# Tuning an antibody against a flavin reductase-like domain protein

Target, a flavin reductase-like domain-containing protein from Rhodocyclales: MLSQTDFIGCSSLYECEVEAIAEHEHVPMSVAVVIGENLLTTQDGVLCLHKMVIEDIEHAIESHDHDKALRFAETYKFVSERHPLKPGSQSRH

Starting antibody Fv: VH: QVQLVQSGAEVKKPGSSVKVSCKASGDLFSTFGISWVRQAPGQGLEWMGGILPMLDTMNYAPKFQDTVTITADKSTNTVYMEMRSLRSEDTAVYYCASHRIRRRGEPKSAPWGQGTLVTVSS VL: QSALTQPASVSGSPGQSITISCTGTSSEFDDEYTISWYQQHPGKAPKLMIFDDSKRPSGVSNRFSGSKSGNTASLTISGLQVEDEADYYCSSLNIFEFIMVFGGGTKLTVL

In silico complex, binder last:
């Protein structure tokens, strides 16, 4: 038996990333995994993944769903670390 | 509806520092990001830096990198901008501003604070 | 000099339409960036008029419209009114790094 966690753990995608895609696209987690794997094949797809998570954060903020906003904020930090937009492009101060 | 209220005007001497506050009337988590923007007398708008409160991420324009620090206090719903080593050319009105990135629902406003005049003179 | 180029001034008569341009490079206009427009009356804080290239926030008249094509963004004000006389700024925001720049501003005079 493969669980959602086992399936996600065997790919380039973590459950939190798949949840963000599923939320953004209004699709089941299994469809979101396929979307995410396709996105990760190109730099434009990685850019799109970043956009999806940022938009999920903004939407959760506007809906006053602070728990969801925090969860997607953690997801974005994770996406930025594992799938950077540019080599050495992290900016912090 | 969120409103941004800034601390009052300051008069400072060259070489000193100033810390301007920007308090959200609602929850600070109700805004995606806060920028600090200044406007010298008779001049245009100049972006200094900003903060994403949910991400605890700050970024600065290169000109301000060494003299400006932006912080947030989530328990008081307040963002701060501290500017050090003040010079007379830093005399300006300093604004905090909220931002919108993208919207899949109703477009809400993104308010600015009322501005804080900082005068730097001997 | 600003990275975003705006005309220093534009003018129009009540009832006319006017357009303010904002021109940059791909470094301000590709898919990572969004364009916003701000209105500022003398002595007041700027007000957001357009975000995400063409969207109006609530409370902004539909006389104001934004567009973007290539490396040029445009703010169009239709049915010009005397109270539209103000300074107008465009901005470009990198939505991932949260870095932005402003245009130099345009003074709109209503005659």
């Amino acid at each position: 038996m493969l669980s959602q966690t086992d399936f996600i753990g065997c790919s380039s995608l973590y459950e939190c990333e798949v949840e963000a895609i599923a939320e953004h696209e209004h699709v089941p987690m299994s469809v979101a995994v396929v979307i995410g794997e396709n996105l990760l094949t190109t730099q434009d797809g990685v850019l799109c993944l970043h956009k999806m998570v940022i938009e999920d954060i903004e939407h959760a903020i506007e809906s006053h769903d602070h728990d969801k906003a925090l969860r997607f904020a953690e997801t974005y930090k994770f996406v930025s670390e594992r799938h950077p937009l540019k080599p050495g492009s992290q900016s912090r101060h | 509806q969120v409103q941004l209220v800034q601390s009052g005007a300051e008069v400072k001497k060259p070489g000193s520092s100033v810390k301007v506050s920007c308090k959200a009337s609602g929850d600070l988590f109700s805004t995606f990001g806060i920028s600090w923007v200044r406007q010298a007398p008779g001049q245009g708008l100049e972006w200094m830096g900003g903060i994403l409160p949910m991400l605890d991420t700050m970024n600065y324009a290169p000109k301000f990198q060494d003299t400006v620090t932006i912080t947030a206090d989530k328990s008081t719903n307040t963002v701060y901008m501290e500017m050090r080593s003040l010079r007379s050319e830093d005399t300006a009105v300093y604004y905090c501003a909220s931002h919108r990135i993208r919207r899949r629902g109703e477009p809400k406003s993104a308010p600015w604070g009322q501005g804080t005049l900082v005068t730097v003179s001997s | 000099q600003s990275a975003l180029t705006q005309p220093a001034s534009v003018s129009g008569s009540p009832g006319q339409s006017i357009t303010i341009s904002c021109t940059g490079t791909s470094s301000e206009f590709d898919d990572e960036y969004t364009i916003s427009w701000y209105q500022q009356h003398p002595g007041k804080a700027p007000k957001l008029m357009i975000f995400d290239d063409s969207k109006r926030p609530s409370g902004v008249s539909n006389r104001f419209s934004g567009s973007k094509s290539g490396n040029t963004a445009s703010l169009t004000i239709s049915g010009l009114q005397v109270e539209d006389e103000a300074d107008y700024y465009c901005s470009s925001l990198n939505i991932f790094e949260f870095i932005m720049v402003f245009g130099g501003g345009t003074k709109l005079t209503v005659l």

The site is mostly helical. It offers a hydrophobic surface (I54, I57, I61, A69, L70, A73, Y76), an acidic stretch (E55, D56, E58, E62), and a patch where L47 and K51 lie near the loop carrying L85. At the start, CDR-H1 and CDR-H2 cover the first, an arginine-rich CDR-H3 faces the second, and the light chain meets the third.

Antibody residues carry H: (heavy) or L: (light), and target residues have no prefix. Numbering is sequential along each chain. Each step alters the template, meaning the best design so far. All structures and outcomes here are predicted, not measured.

## Step 1. H:S30P

Is predicted binding tighter or looser after H:S30P?

Result: Looser, so the template stays. H:S30 in CDR-H1 only grazes I61, yet with proline the antibody cannot be placed reliably. Proline restricts the backbone and removes its amide hydrogen, so it may distort the loop.

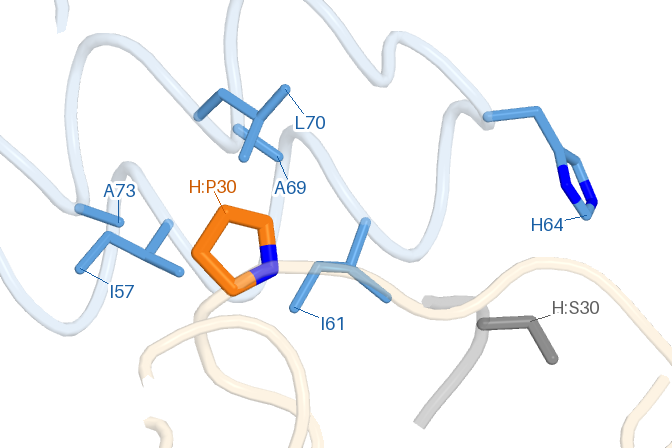
H:S30P laid onto the template's pose near I61 and H64, with the old side chain gray, the new one orange and target residues blue. The close-ups each come from a single predicted structure, whose polar contacts are dashed; the discussion ignores those that don't recur across predictions.

## Step 2. L:E32R

Does L:E32R bring stronger predicted binding than the template's?

Result: Yes, far stronger, and this becomes the template. The CDR-L1 glutamate brushes L47 and K86, whereas arginine rests against L47. Elsewhere, H:R102 reaches H59 and H:R104 forms a salt bridge with E25. Arginine's longer hydrocarbon stem may suit the leucine better.

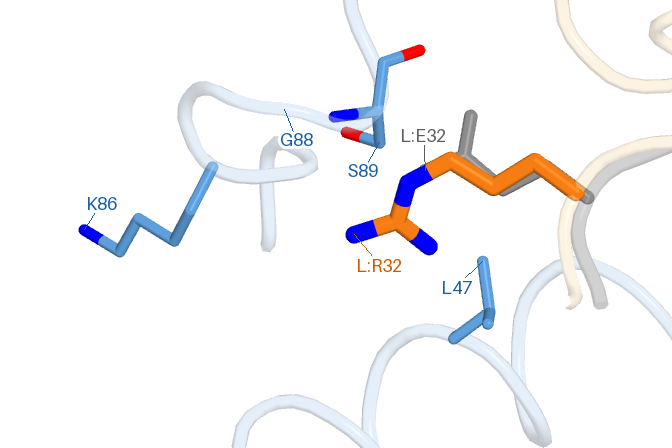
L:E32R beside L47, K86, G88 and S89.

## Step 3. H:L55W/L:M100Y

Does H:L55W/L:M100Y make a better or a worse predicted binder?

Result: A far worse one, and it is dropped. H:L55 in CDR-H2 sits against A73, Y76 and K77. Tryptophan reaches I57 and hydrogen-bonds to the A73 backbone but leaves K77, and the contacts gained in step 2 vanish. Neither residue at L:100 holds the target. The bulky indole may unsettle the fit, though an indirect effect of the tyrosine is possible.

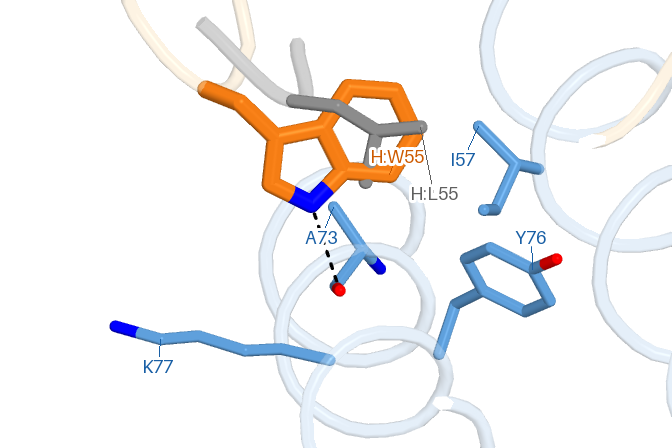
H:L55W among I57, A73, Y76 and K77.

## Step 4. H:R103S/L:D30S/L:Y33N

Is H:R103S/L:D30S/L:Y33N predicted to help or hurt?

Result: It helps, and all three enter the template. H:R103 in CDR-H3 has no stable contact by now, while serine hydrogen-bonds to E62 and, through its backbone, to E58. In CDR-L1, L:30 still skims G88 and L:33 loses a faint touch on S91.

The pose shifts, bringing H:F32 against I61 and H:I101 against E58, but also H:R102 near the like-charged K51. A small polar residue may let CDR-H3 settle closer, though no substitution can take sole credit.

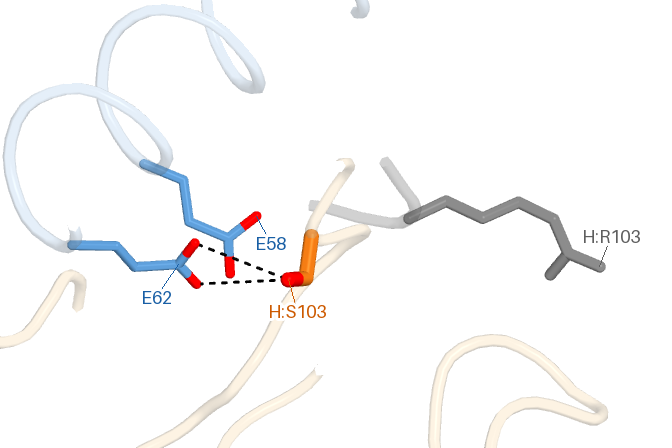
H:R103S with E58 and E62, the old binder laid onto the new pose.

## Step 5. H:F32S/H:L55Q/H:S103K

Tighter or looser predicted binding after H:F32S/H:L55Q/H:S103K?

Result: Far looser, and the template stands. No dependable pose emerges. In the template, H:F32 covers I54, I57, E58 and I61, H:L55 lies on A73, Y76 and K77, and H:S103 bonds to E58 and E62. Polar replacements probably cover the hydrophobic surface poorly, and lysine may be too long for serine's place.

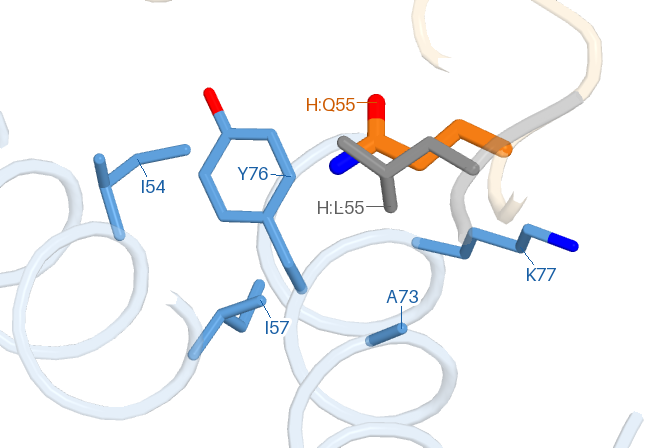
H:L55Q laid onto the template's pose beside A73, Y76 and K77.

## Step 6. H:F32L/H:R102Y

Does H:F32L/H:R102Y strengthen modelled binding?

Result: No, it weakens, and neither is kept. Of phenylalanine's partners, leucine retains only I61. Tyrosine keeps the E55 packing and the backbone bond to E58 but cannot form arginine's salt bridge with E55. Neighbors H:I101 and H:S103 also lose some hold on E58. Lost ring surface, lost charge or both could be responsible.

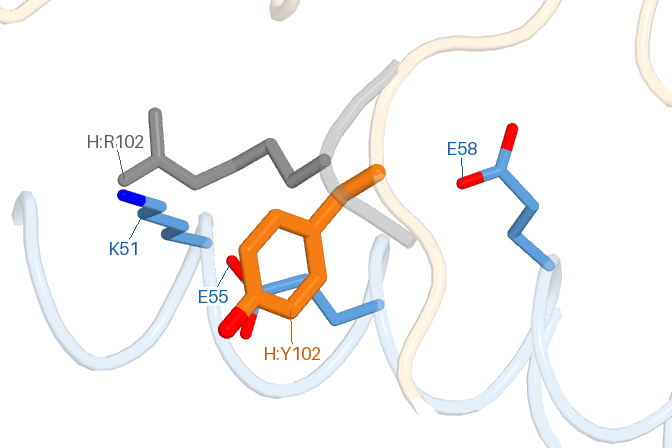
H:R102Y near K51, E55 and E58.

## Step 7. H:S30D

Is the antibody expected to bind better or worse with H:S30D?

Result: Neither; it stays comparable, and serine remains. Serine lightly touches I61 and H66, while aspartate hydrogen-bonds to H64 and H66. The new bonds may only repay the cost of taking water from a carboxylate.

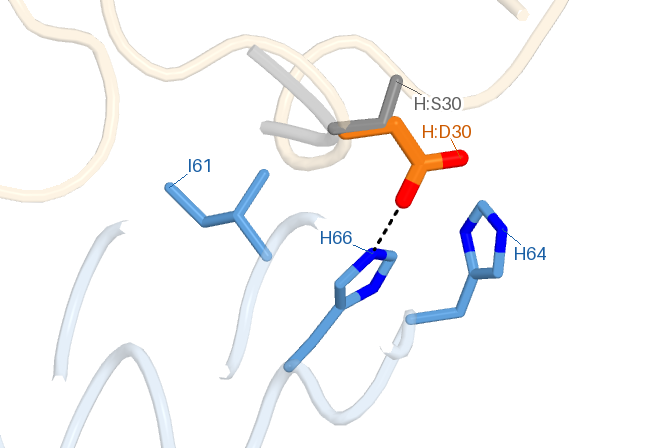
H:S30D beside I61, H64 and H66.

## Step 8. H:M54I/H:I101L

Does H:M54I/H:I101L help or hurt predicted binding?

Result: Neither, so the template is unchanged. At H:54 in CDR-H2, isoleucine keeps A69 and L70 and trades I61 for I57. At H:101, leucine meets E58 as isoleucine does. Elsewhere, L:R32 gains L85 and H:D27 loses its bond to H66. Both swaps preserve hydrophobic character, which probably explains the tolerance.

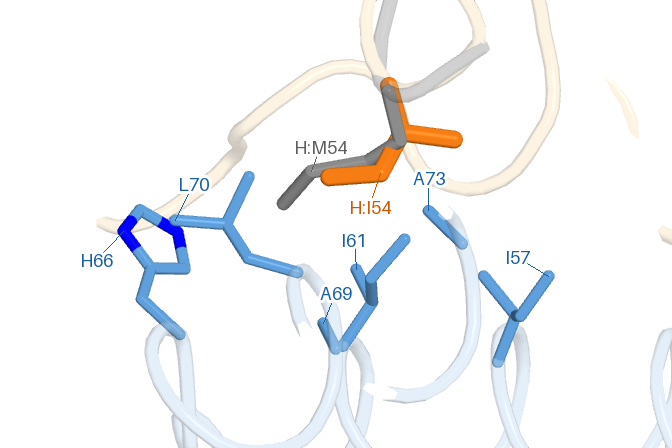
H:M54I among I57, I61, A69 and L70.

## Step 9. H:L55V/L:D31G

Is computed binding tighter or looser after H:L55V/L:D31G?

Result: Far looser, and both are discarded. The shorter valine reaches A73 but misses Y76 and K77. Glycine in CDR-L1 keeps the backbone bond to K51 but gives up aspartate's packing on L47. CDR-H3 also loses contacts with E55 and E58. Trimming these side chains plausibly leaves gaps, and glycine may loosen its loop.

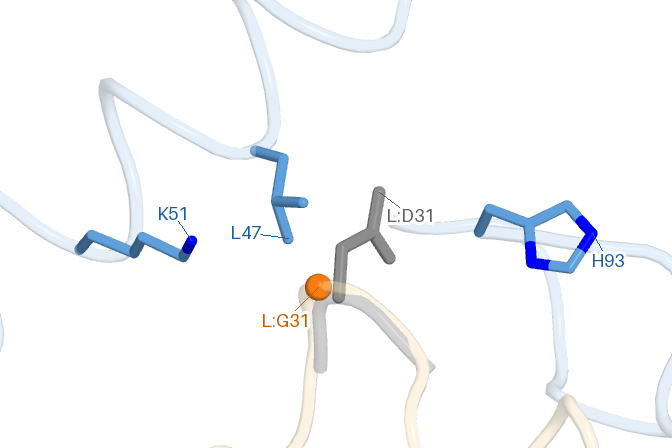
L:D31G with L47, K51 and H93.

## Step 10. H:R104Y/L:D31I/L:F96W

Does H:R104Y/L:D31I/L:F96W bring stronger predicted binding?

Result: No, it is far weaker, and the template holds. The variant has no trustworthy pose. In the template, H:R104 pairs with D56 and bonds to the H24 backbone, L:D31 meets L47 and K51, and L:F96 in CDR-L3 nestles among L47, H50, K51, I54 and L85. Losing the charge pair or crowding that niche could each contribute.

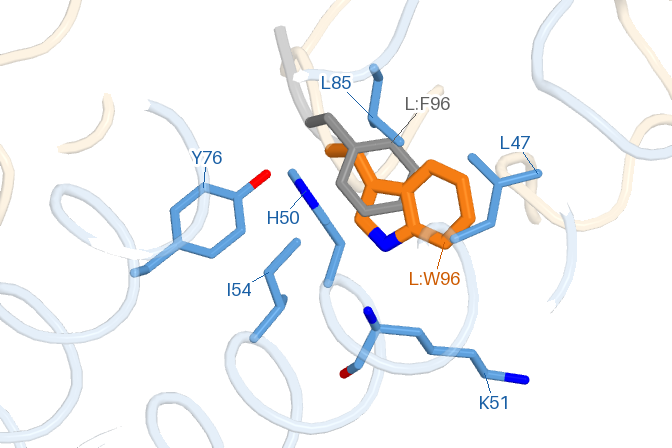
L:F96W with L47, H50, K51, I54 and L85.

## Step 11. H:K108V/L:F96V

Does H:K108V/L:F96V give a better or a worse predicted binder?

Result: A worse one, so it is set aside. At H:108 in CDR-H3, valine presses on E62, which lysine scarcely reaches. At L:96, valine keeps only L85. Salt bridges appear from H:D56 to K77 and H:R100 to E58, but H:M54 leaves I61 and other E58 contacts lapse. Valine may be too small for the L47 patch, though the pair's effects cannot be separated.

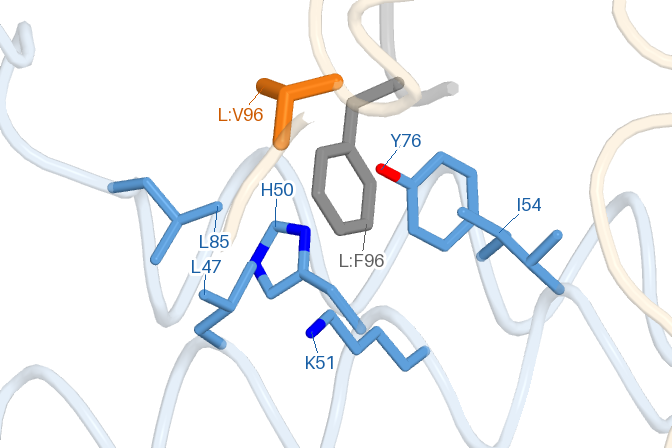
L:F96V with L47, H50, K51, I54 and L85.

## Step 12. H:F32L/L:S27G/L:R32L

Is H:F32L/L:S27G/L:R32L expected to help or hurt?

Result: It hurts, and none is adopted. Leucine at H:32 merely skims I54, I57 and I61. Leucine at L:32 keeps L47 but loses arginine's contact with G88 and its bond to the K86 backbone. L:S27G removes a faint touch on Q90. H:F32L also thins the packing in step 6, which suggests the ring matters, although neither step tests it alone.

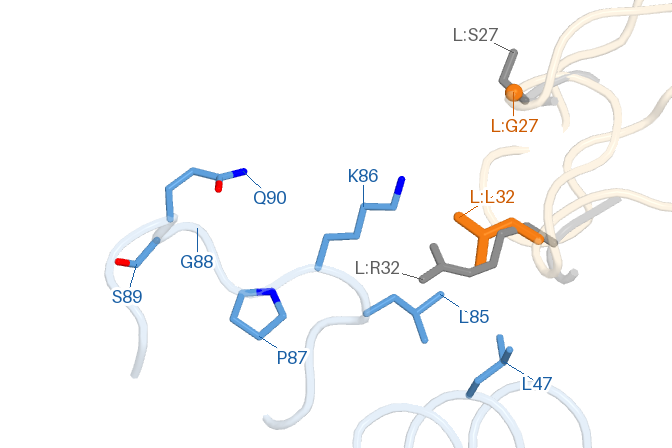
L:R32L and L:S27G near L47, K86, G88 and Q90.

## Step 13. H:R100M/L:F96I

Tighter or looser modelled binding after H:R100M/L:F96I?

Result: Tighter, and both join the template. In CDR-H3, methionine gives up arginine's salt bridge with E62 and only brushes E58. Isoleucine at L:96 keeps just L47 and L85, while L:R32 gains L85 and L:I95 gains K51. Both substituted positions lose contacts, so these do not explain the gain. Less charge crowding in CDR-H3 is one possibility.

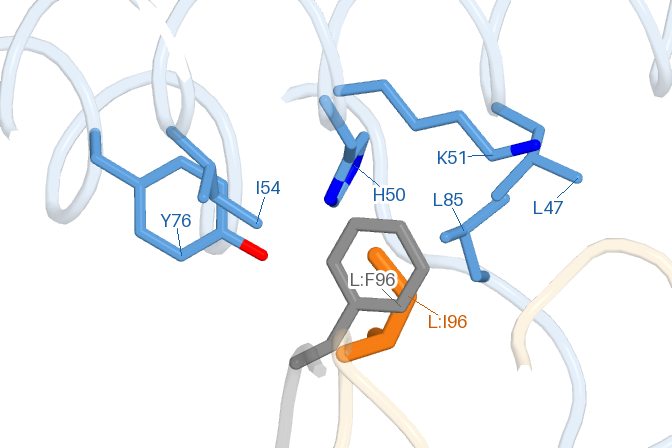
L:F96I with L47, H50, K51, I54 and L85.

## Step 14. H:M54I/H:I101L

Does H:M54I/H:I101L strengthen predicted binding on this template?

Result: No; it about matches the template, which stays. Isoleucine at H:54 adds I57 and A73 to methionine's I61, A69 and L70, and H:101 holds E58 as before. As in step 8, either hydrophobic side chain seems adequate.

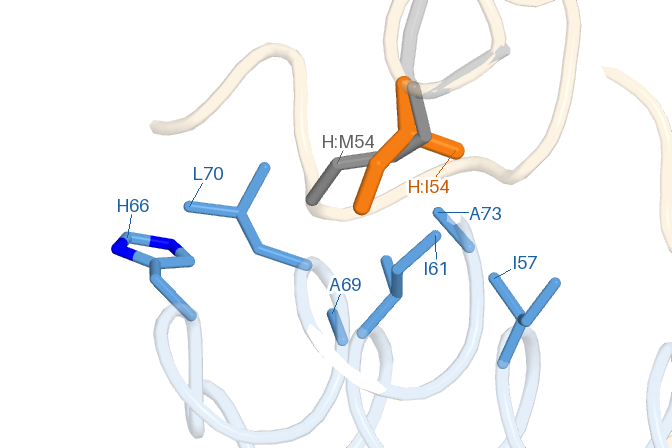
H:M54I among I57, I61, A69, L70 and A73.

## Step 15. L:I96F

Does L:I96F make the predicted binder better or worse?

Result: Neither; it is comparable, and isoleucine stays. Phenylalanine regains H50, K51 and I54, while contacts such as L:I95 with K51 and H:L55 with Y76 fade. Since undoing this half of step 13 changes little, that gain probably owes more to H:R100M.

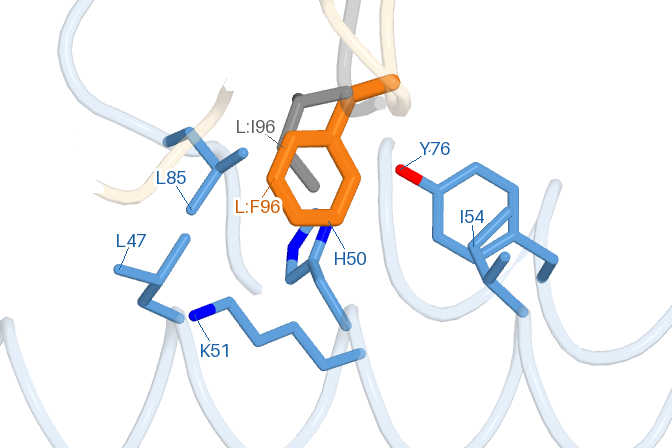
L:I96F with L47, H50, K51, I54 and L85.

## Step 16. H:I101L

Does H:I101L alone help or hurt computed binding?

Result: Neither, and the template keeps isoleucine. Both residues lie against E58 and bond to it through the backbone, an interaction that should depend little on side-chain branching.

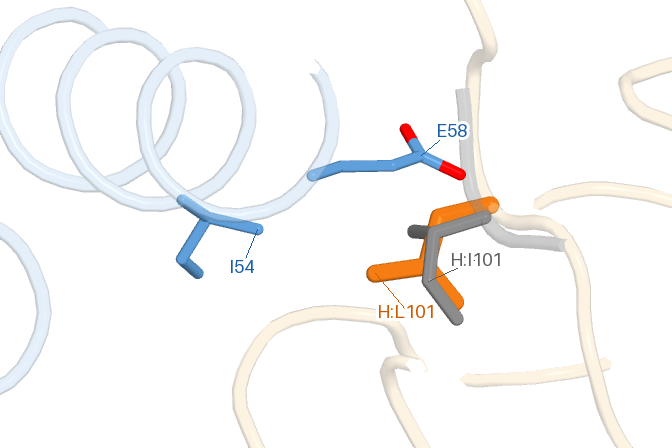
H:I101L beside I54 and E58.

## Step 17. H:F29L/H:M54I/H:M100R

Is predicted binding tighter or looser after H:F29L/H:M54I/H:M100R?

Result: Neither, really, so the template remains. Leucine in CDR-H1 loses phenylalanine's firm contact with H66. Isoleucine at H:54 trades I61 for I57 and A73, and arginine restores the E62 salt bridge. Arginine returns without a clear penalty, so either its companions compensate or methionine's advantage depends on context.

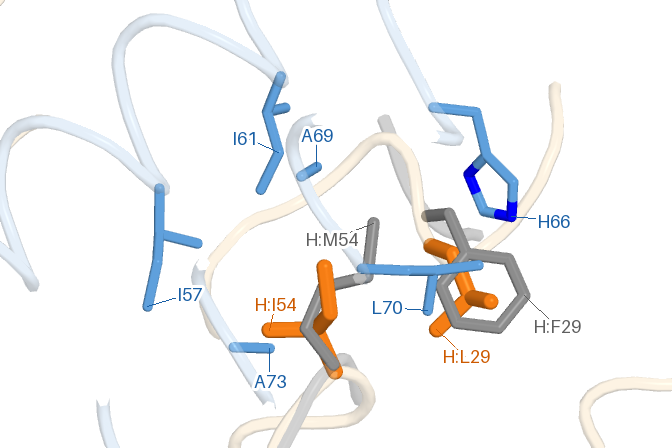
H:M54I and H:F29L near I57, I61, H66, L70 and A73.

## The best design

The best design comes from step 13 and carries H:R100M/H:R103S/L:D30S/L:E32R/L:Y33N/L:F96I. It is predicted to bind far better than the start, with moderate confidence in the modelled interface.

Final sequence: VH: QVQLVQSGAEVKKPGSSVKVSCKASGDLFSTFGISWVRQAPGQGLEWMGGILPMLDTMNYAPKFQDTVTITADKSTNTVYMEMRSLRSEDTAVYYCASHMIRSRGEPKSAPWGQGTLVTVSS VL: QSALTQPASVSGSPGQSITISCTGTSSEFSDRNTISWYQQHPGKAPKLMIFDDSKRPSGVSNRFSGSKSGNTASLTISGLQVEDEADYYCSSLNIIEFIMVFGGGTKLTVL

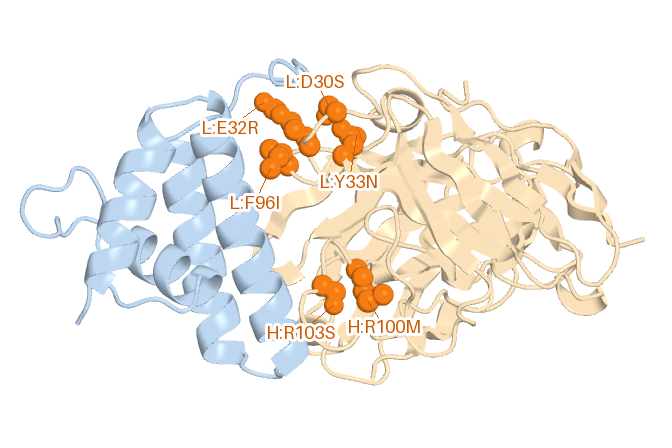
The whole final complex, with the target pale blue, the binder pale orange and side chains that differ from the start as orange spheres.

## What this target wants

On the hydrophobic surface, the predictions favor well-fitted nonpolar side chains: phenylalanine at H:32, methionine or isoleucine at H:54, and leucine at H:55. Designs with a larger, smaller or polar residue at H:55 all fare far worse, though each carries other substitutions.

Along the acidic stretch, they favor backbone bonds from H:101, H:102 and H:103 to E58, with isoleucine or leucine at H:101, arginine at H:102 facing E55, and serine at H:103 facing E62. H:R104 holds H24. More positive charge is not automatically better, since the best design sheds two CDR-H3 arginines.

Around L47 and L85, they favor arginine at L:32, the clearest gain from a lone substitution, and isoleucine or phenylalanine at L:96, with L:D31 retained.

The predictions argue against proline at H:30. Less directly, from combined substitutions, they also discourage shrinking H:F32, replacing H:R102 or H:R104 with tyrosine, and placing valine or tryptophan at L:96.